# Shaping an antibody against Cytochrome C biogenesis protein CcdA

The target is Cytochrome C biogenesis protein CcdA: MLENYLQVITTTENKDTAEEIAQKIVAKRLAACVQIVGPIISTYWWHNKIEKIEEWLCLIKTKKELYSELESTIIEMHPYEVPEVIALPLVTGSKDYLKWLEDNTDNKK

The starting antibody Fv, with each chain numbered sequentially: VH: EVQLVQSGAEVKKPGASVKVSCKASGYTSTLKIIHWVRQAPGQGLEWIGYIYPVLDKTTYRRKFQGRVTMTADTSTSTVYMELSSLRSEDTAVYYCARFTWGPYVDREAYWGQGTLVTVSS VL: DVQVTQSPSSLSASVGDRVTITCRSSQSLQKGYRRVYFSWYLHKPGKAPQLLIYEVSYRASGVPDRFSGSGSGTDFTLTISSLQPEDFATYYCQQDQNGRVTFGQGTKVEIK

Co-folded model of the target and the binder:
């Protein structure tokens, strides 16, 4: 069971904001890769009505040990008062990809 | 909760510059986007621009482009607005403001107390 | 940038009257499923502006229910259903598109 790797998810109201977050966390080596998907439609209860809004989804590949710093960096950059930042464990993955992920995250020498 | 505290009143001569500060404090002191808005005597509210310190991003209303500079010191949770080449029509109360953004929570507006800048000869 | 034109510039009304203030934007603020960041503020001399209505129609915390907002596209309205003595103030509409803010010119409401 692989417990060292995560996919972290956040959403933004604008593609530009998603791109700025992606650029920053990859440049800091807090993530190996960020995949931006959008537009997506978020559906939720708001003031006793079901609301739909357009958002942009970031799928972030990283190591578990980097999560706290990654989360803090995203929250600082995120314009939302209540940003979604959640993590899913990678149960397994192809060996060469996981090696690439490891090699491209926080490798301070 | 969030409080924005501005520097004190200033009296300046035409052609000078003024630098107004805005310090964020309170329960959540994370420095997000901060707007600057002014009101000249007998006039309405006028947006000047914003600064987003973490993103190192500024945006100014075209009218002020070239005369305004916004900076931040994230270690002290303070933003600054500097207006140069002052004219008498720049006499106004200057406010910093934070407008909360995004879904999942009610919007809030936090305003500084205002800084009177008087430009006179 | 988006312009907003507010009317009237001033009005006089009696306590108990229904008051309506309008704003018109230079372009539609409705863009698919995006939130419409359109707000109304109350401003009294010597005080910072106070948020009344946000996102077109939601009352801010502590705002009496005599204040209501409505509108869509380019046309937005603030209504005070029964004017009270403390409602003497100047009212501003505000739009916000990706952080770029525009205020209306203001409406001074005088109690007669």
């Amino acid at each position: 069971m692989l417990e060292n790797y995560l996919q972290v998810i956040t959403t933004t109201e604008n593609k530009d904001t998603a791109e700025e977050i992606a650029q920053k966390i990859v440049a800091k080596r807090l993530a190996a890769c960020v995949q931006i998907v959008g537009p997506i439609i978020s559906t939720y209860w708001w003031h006793n009505k079901i609301e739909k809004i357009e958002e942009w989804l970031c799928l972030i590949k990283t190591k578990k040990e980097l999560y706290s710093e990654l989360e803090s960096t995203i929250i600082e950059m995120h314009p939302y008062e209540v940003p979604e930042v959640i993590a899913l464990p990678l149960v397994t993955g192809s060996k060469d990809y996981l090696k690439w992920l490891e090699d491209n995250t926080d490798n301070k020498k | 909760e969030v409080q924005l505290v501005q520097s004190g009143a200033e009296v300046k001569k035409p052609g000078a510059s003024v630098k107004v500060s805005c310090k964020a404090s309170g329960y959540t002191s994370t420095l997000k986007i901060i707007h600057w808005v002014r009101q000249a005597p007998g006039q309405g509210l006028e947006w000047i621009g914003y600064i987003y310190p973490v993103l190192d991003k500024t945006t100014y209303r075209r009218k002020f482009q070239g005369r305004v500079t916004m900076t931040a010191d994230t270690s002290t949770s303070t933003v600054y607005m500097e207006l140069s080449s002052l004219r008498s029509e720049d006499t106004a109360v200057y406010y910093c403001a934070r407008f909360t953004w995004g879904p999942y929570v009610d919007r809030e507006a936090y305003w500084g107390q205002g800084t009177l800048v008087t430009v006179s000869s | 940038d988006v312009q907003v034109t507010q009317s009237p510039s001033s009005l006089s009304a009696s306590v108990g009257d229904r008051v309506t203030i309008t704003c018109r934007s230079s372009q539609s603020l409705q863009k698919g499923y995006r939130r419409v960041y359109f707000s109304w503020y109350l401003h009294k001399p010597g005080k910072a502006p106070q948020l009344l209505i946000y996102e077109v129609s939601y009352r801010a915390s502590g705002v009496p229910d005599r204040f209501s907002g409505s509108g869509s596209g380019t046309d937005f309205t603030l209504t005070i259903s029964s004017l009270q003595p403390e409602d003497f103030a100047t009212y501003y509409c505000q739009q916000d598109q990706n952080g770029r803010v525009t205020f209306g010119q203001g409406t001074k409401v005088e109690i007669k």

All structures and binding effects described here are computed predictions, not laboratory measurements.

## CDR-L1 and CDR-H3

Light-chain R34, in CDR-L1, forms a salt bridge with E54 on a target strand. Does changing R to G at position 34 improve complementarity at the interface? No, predicted binding is about the same. Glycine gives up the bridge and only grazes target K52, which suggests that this charge pair contributes little overall. The starting design remains the template, meaning the best design so far and the one on which each mutation is made.

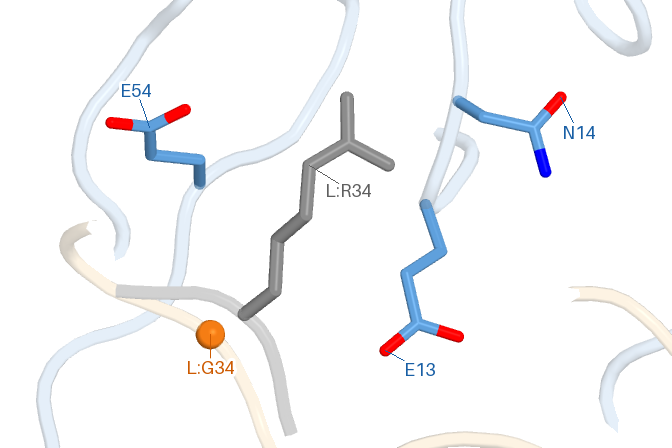
Light-chain R to G at position 34, with the old side chain in gray, the new residue in orange and target E13, N14 and E54 in blue. In every panel, a dashed line is a polar contact in that particular model; the text goes by what most predictions agree on, which may be fewer bonds.

Heavy-chain G102, in CDR-H3, makes only glancing contact with target Y80. Will G to M at position 102 let the antibody engage the target more strongly? No, it is predicted to bind far less strongly, and the template keeps its glycine. The variant cannot be placed reliably on the target, so there are no contacts to explain the loss.

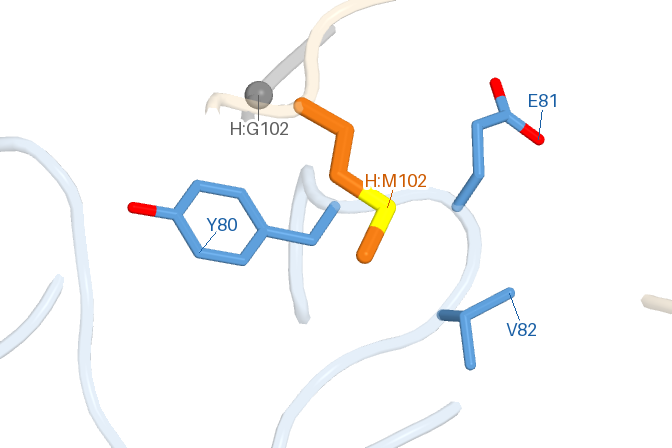
Heavy-chain G to M at position 102, shown with target Y80, E81 and V82.

## Across the heavy-chain loops

In CDR-H2, heavy-chain V54 rests against E76 and M77 on a target helix. What consequence does V to G at position 54 have for binding? Predicted binding becomes stronger, and this variant becomes the template.

Glycine only brushes target K24, E76 and M77, but its neighbors gain contacts: heavy-chain L55 settles against target E20, and heavy-chain D56 forms a salt bridge with target K24. Removing the branched side chain probably gives the loop room or flexibility to fit the helices better. A mutation can therefore matter through the residues around it.

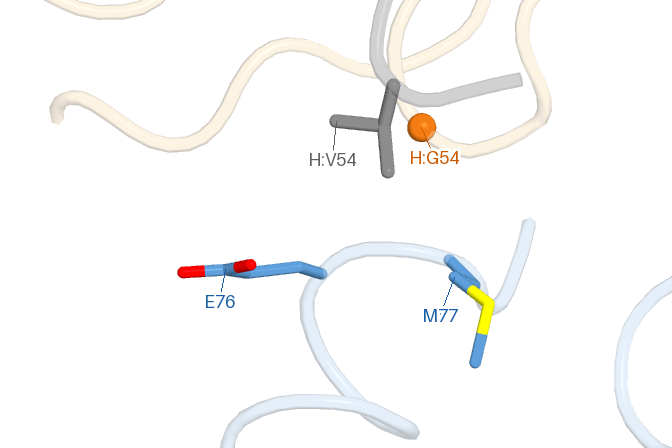
Heavy-chain V to G at position 54, shown with target E76 and M77.

Further along CDR-H2, heavy-chain T58 has no lasting contact with the target. Does T to I at position 58 improve the fit? No, computed binding is essentially unchanged, so threonine stays. Isoleucine does not engage the target either. Contacts shift elsewhere, with heavy-chain Y104 trading its packing against target V82 for a hydrogen bond to target E55, but with no evident net benefit.

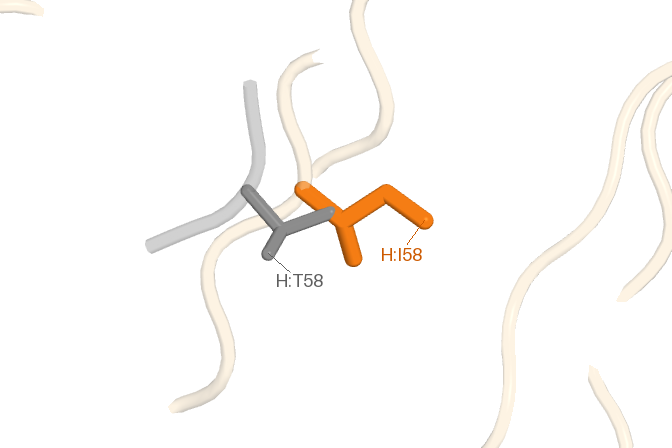
Heavy-chain T to I at position 58, with no target residue near enough to be drawn.

In the current template, heavy-chain G102 still just skims target Y80. Will G to M at position 102 strengthen engagement in this setting? No, modelled binding is weaker, and the mutation is dropped.

This time methionine lies against target Y80 and V82, and new hydrogen bonds appear elsewhere. However, heavy-chain W101 loses its backbone hydrogen bond to the backbone of target E81, while heavy-chain Y104 and V105 lose their packing against target V82 and E81, respectively. Making room for the side chain seems to unseat the loop.

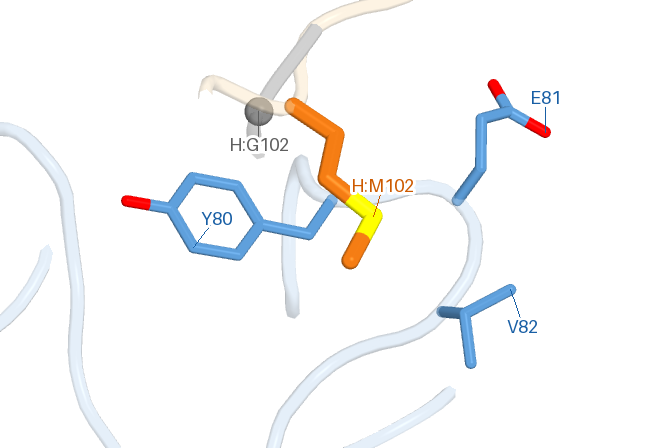
Heavy-chain G to M at position 102, beside target Y80, E81 and V82.

Heavy-chain D56, in CDR-H2, pairs with the positive charge of target K24. What does D to E at position 56 do to binding? Very little, according to the prediction, and the template keeps aspartate. The longer glutamate makes the same salt bridge, probably because the flexible lysine can meet either acid.

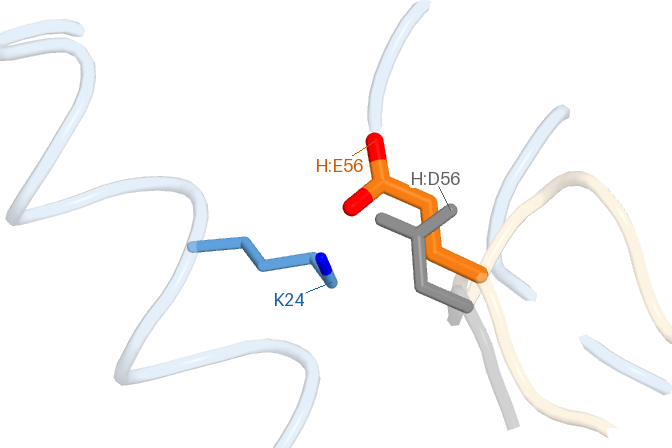
Heavy-chain D to E at position 56, shown with target K24.

Heavy-chain T30, in CDR-H1, makes no consistent contact with the target. Does T to H at position 30 make the surfaces more complementary? Not enough to change predicted binding, so threonine is retained. Histidine reaches target E76, while heavy-chain Y104 loses its packing against target V82. The changes may offset each other, or both may be minor.

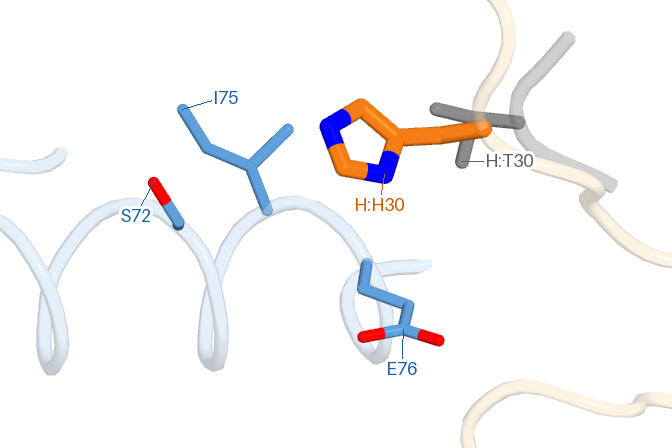
Heavy-chain T to H at position 30, shown with target S72, I75 and E76.

## The middle of CDR-H3

Heavy-chain W101 leans on target P79, and its backbone hydrogen-bonds to that of target E81. Will W to R at position 101 let the antibody hold the target more strongly? Yes, far more strongly in the prediction, and this variant becomes the template.

Arginine preserves both contacts and adds a salt bridge with target E13. Its long hydrocarbon stem can lie against proline while its charged tip meets the acid, a combination that likely explains the gain. Elsewhere, heavy-chain K57 gains packing against target E20, and light-chain Y58 hydrogen-bonds to target E51. Heavy-chain Y52 loses its bond to the backbone of target H78, and heavy-chain P103 loses its packing against target I53.

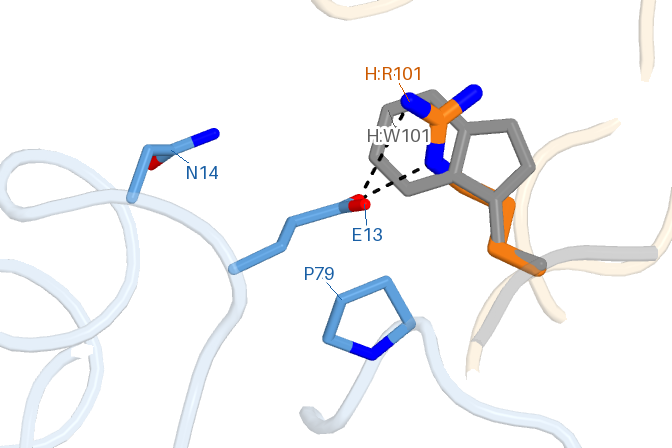
Heavy-chain W to R at position 101, shown with target E13, N14 and P79.

Next to the new arginine, heavy-chain G102 remains in faint contact with target Y80. How does G to Y at position 102 affect binding? Predicted binding becomes much weaker, so glycine stays. Tyrosine presses against target E81 and V82, but the backbone bond between heavy-chain R101 and target E81 disappears, as does the bond from light-chain Y58 to target E51. The bulky ring appears to cost more in loop position than it earns in packing.

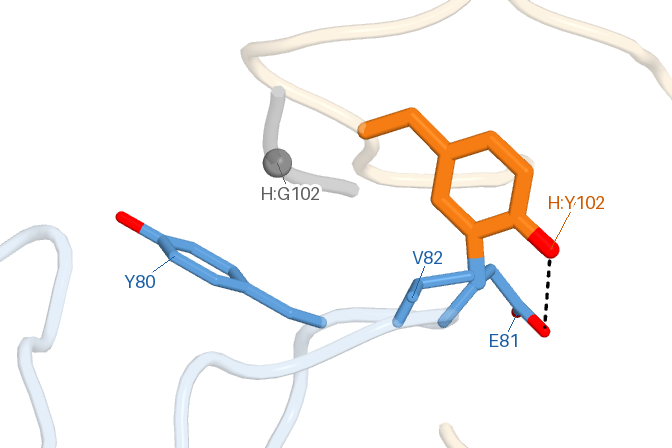
Heavy-chain G to Y at position 102, shown with target Y80, E81 and V82.

This round starts from the same heavy-chain glycine at the edge of target Y80. Does G to I at position 102 improve complementarity? No, computed binding worsens greatly, and the template is unchanged. Isoleucine itself hardly meets target Y80, and heavy-chain R101 again loses its backbone bond to target E81. A side chain that branches so near the backbone may restrict the shapes the loop can take.

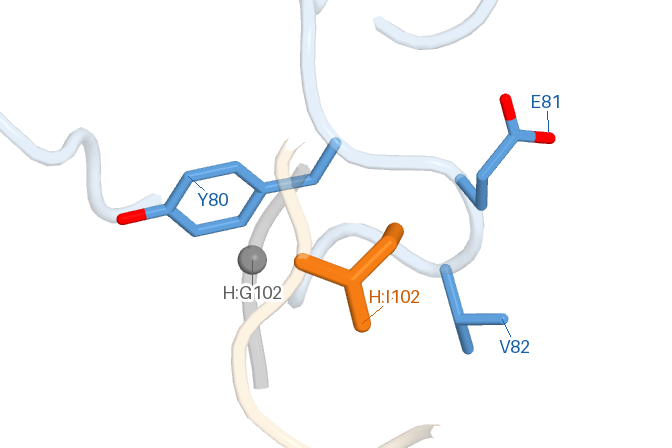
Heavy-chain G to I at position 102, shown with target Y80, E81 and V82.

Heavy-chain G102, with its light touch on target Y80, can also be exchanged for a charged residue. Will G to R at position 102 give a stronger hold? No, the predicted hold is weaker, and glycine is kept.

Arginine lies against target W46 and forms a salt bridge with target E51. The neighboring backbone bond survives, and further contacts appear, so the contacts do not explain this loss. Since every replacement tried here does worse, the loop may depend on a backbone shape that glycine adopts most easily.

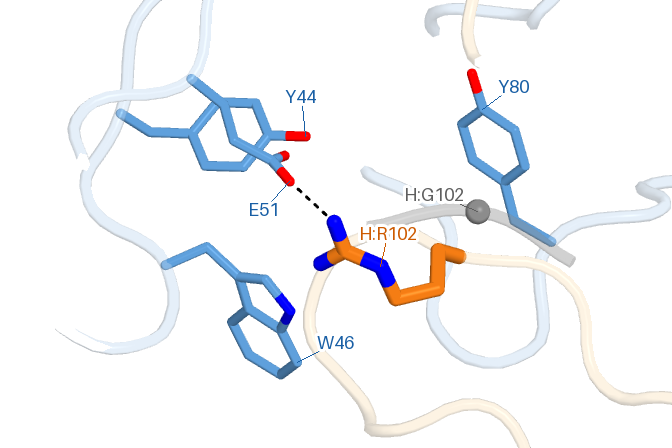
Heavy-chain G to R at position 102, shown with target Y44, W46, E51 and Y80.

## The target helices and the adjoining loop

Heavy-chain Y52, in CDR-H2, sits against target M77 and P79 and hydrogen-bonds to the M77 backbone. What consequence does Y to F at position 52 have? Modelled binding becomes stronger, and the mutation joins the template.

Phenylalanine gives up the hydrogen bond, but its ring now contacts target H78 as well as M77 and P79. A hydroxyl must shed water to enter an interface, and its new bond does not always repay that cost. Here a plain ring probably fits the largely nonpolar patch better.

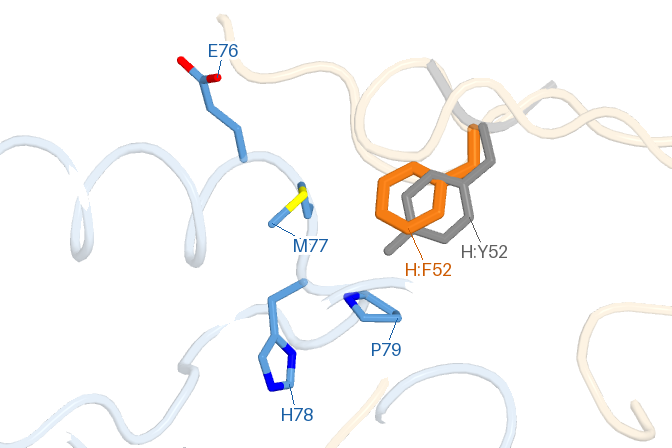
Heavy-chain Y to F at position 52, shown with target E76, M77, H78 and P79.

In this template, heavy-chain D56 still forms its salt bridge with target K24. Does D to E at position 56 improve the fit now? No, predicted binding is again about the same, and aspartate stays. Glutamate keeps the bridge, reinforcing the impression that the length of the acid matters little.

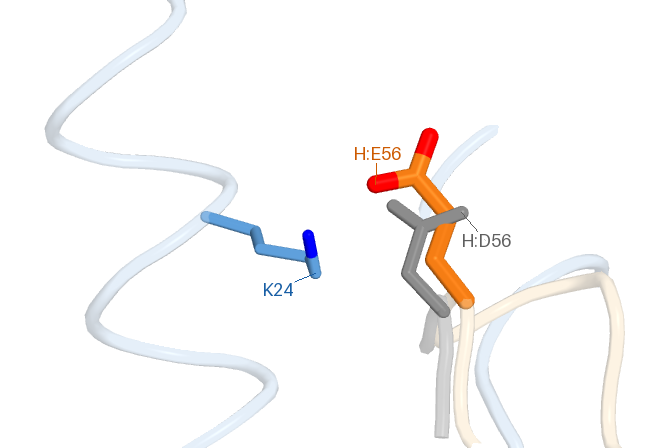
Heavy-chain D to E at position 56, beside target K24.

Heavy-chain V105, in CDR-H3, makes a hydrophobic contact with target V82. Will V to I at position 105 let the antibody engage more strongly? No, it is expected to bind about as strongly, so valine remains. Isoleucine meets the same target residue, and its extra carbon apparently finds little more to bury.

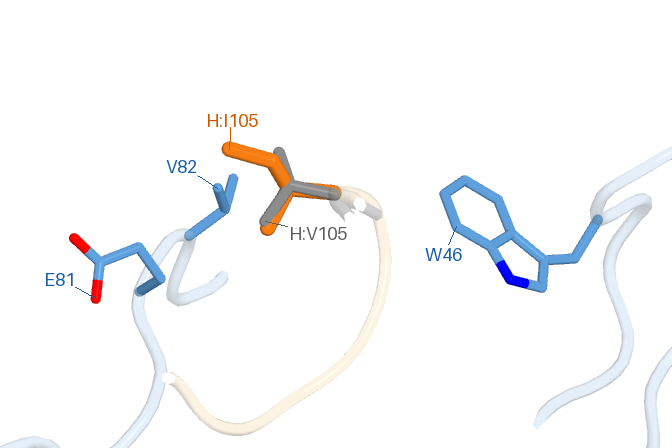
Heavy-chain V to I at position 105, shown with target W46, E81 and V82.

## CDR-L1 and the target strands

Light-chain R34 lies along target E54 and forms a salt bridge with it. What happens to binding with R to E at position 34? Predicted binding hardly changes, and the template keeps arginine.

Glutamate puts a negative charge near target E54. Meanwhile, target W46 gains a hydrogen bond from light-chain Y54 and loses packing from heavy-chain D106. As both removing and reversing the charge are tolerated, surrounding water may be screening this pair.

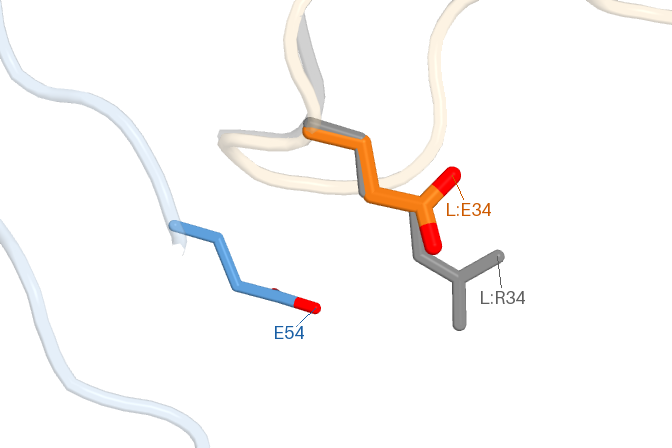
Light-chain R to E at position 34, shown with target E54.

Light-chain Y33 nestles among target I41, K52, I53 and E54, with a hydrogen bond between its backbone and that of E54. Does Y to F at position 33 improve complementarity? No, computed binding stays level, and tyrosine is retained. Phenylalanine reproduces all these contacts, suggesting that the ring and backbone do the work without help from the hydroxyl.

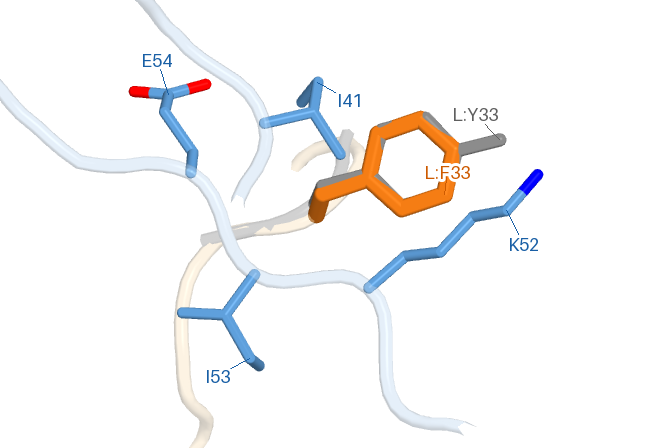
Light-chain Y to F at position 33, shown with target I41, K52, I53 and E54.

## The interface as a whole

The best design carries three heavy-chain mutations: V to G at position 54, W to R at position 101 and Y to F at position 52. It is predicted to bind far better than the starting design, and its interface is modelled with confidence.

Its sequence is: VH: EVQLVQSGAEVKKPGASVKVSCKASGYTSTLKIIHWVRQAPGQGLEWIGYIFPGLDKTTYRRKFQGRVTMTADTSTSTVYMELSSLRSEDTAVYYCARFTRGPYVDREAYWGQGTLVTVSS VL: DVQVTQSPSSLSASVGDRVTITCRSSQSLQKGYRRVYFSWYLHKPGKAPQLLIYEVSYRASGVPDRFSGSGSGTDFTLTISSLQPEDFATYYCQQDQNGRVTFGQGTKVEIK

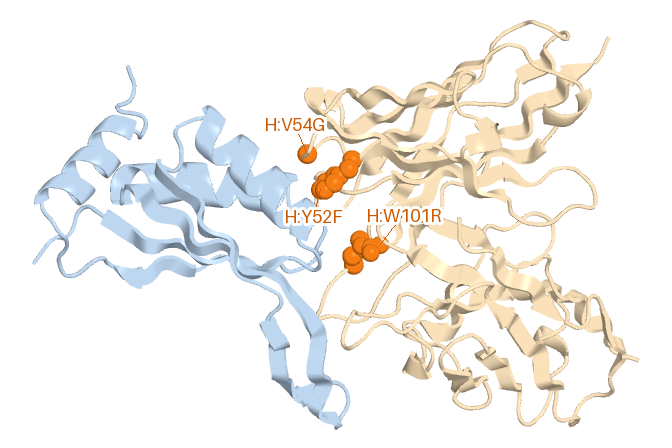
The whole final complex, with the target in pale blue, the antibody in pale orange and the side chains that differ from the start as orange spheres.

Against this acid-rich surface, the predictions most strongly favor arginine at heavy-chain position 101, where it pairs with target E13, covers P79 and keeps a backbone bond to E81. In heavy-chain CDR-H2, they favor a nonpolar ring at position 52 against target M77 to P79, and glycine at position 54. Either acid at heavy-chain position 56 can meet target K24.

Other modelled contacts go untested in these rounds. Heavy-chain K57 and R98 and light-chain R35 offer positive charges to target E20, E81 and E51, respectively, while heavy-chain K32 hydrogen-bonds to the target backbone.

The predictions allow either tyrosine or phenylalanine at light-chain position 33 and either valine or isoleucine at heavy-chain position 105, and they show little preference for charge at light-chain position 34. They disfavor every side chain tried at heavy-chain position 102, even those that add contacts. The favored design keeps glycine there and leaves the neighboring backbone bond to target E81 undisturbed.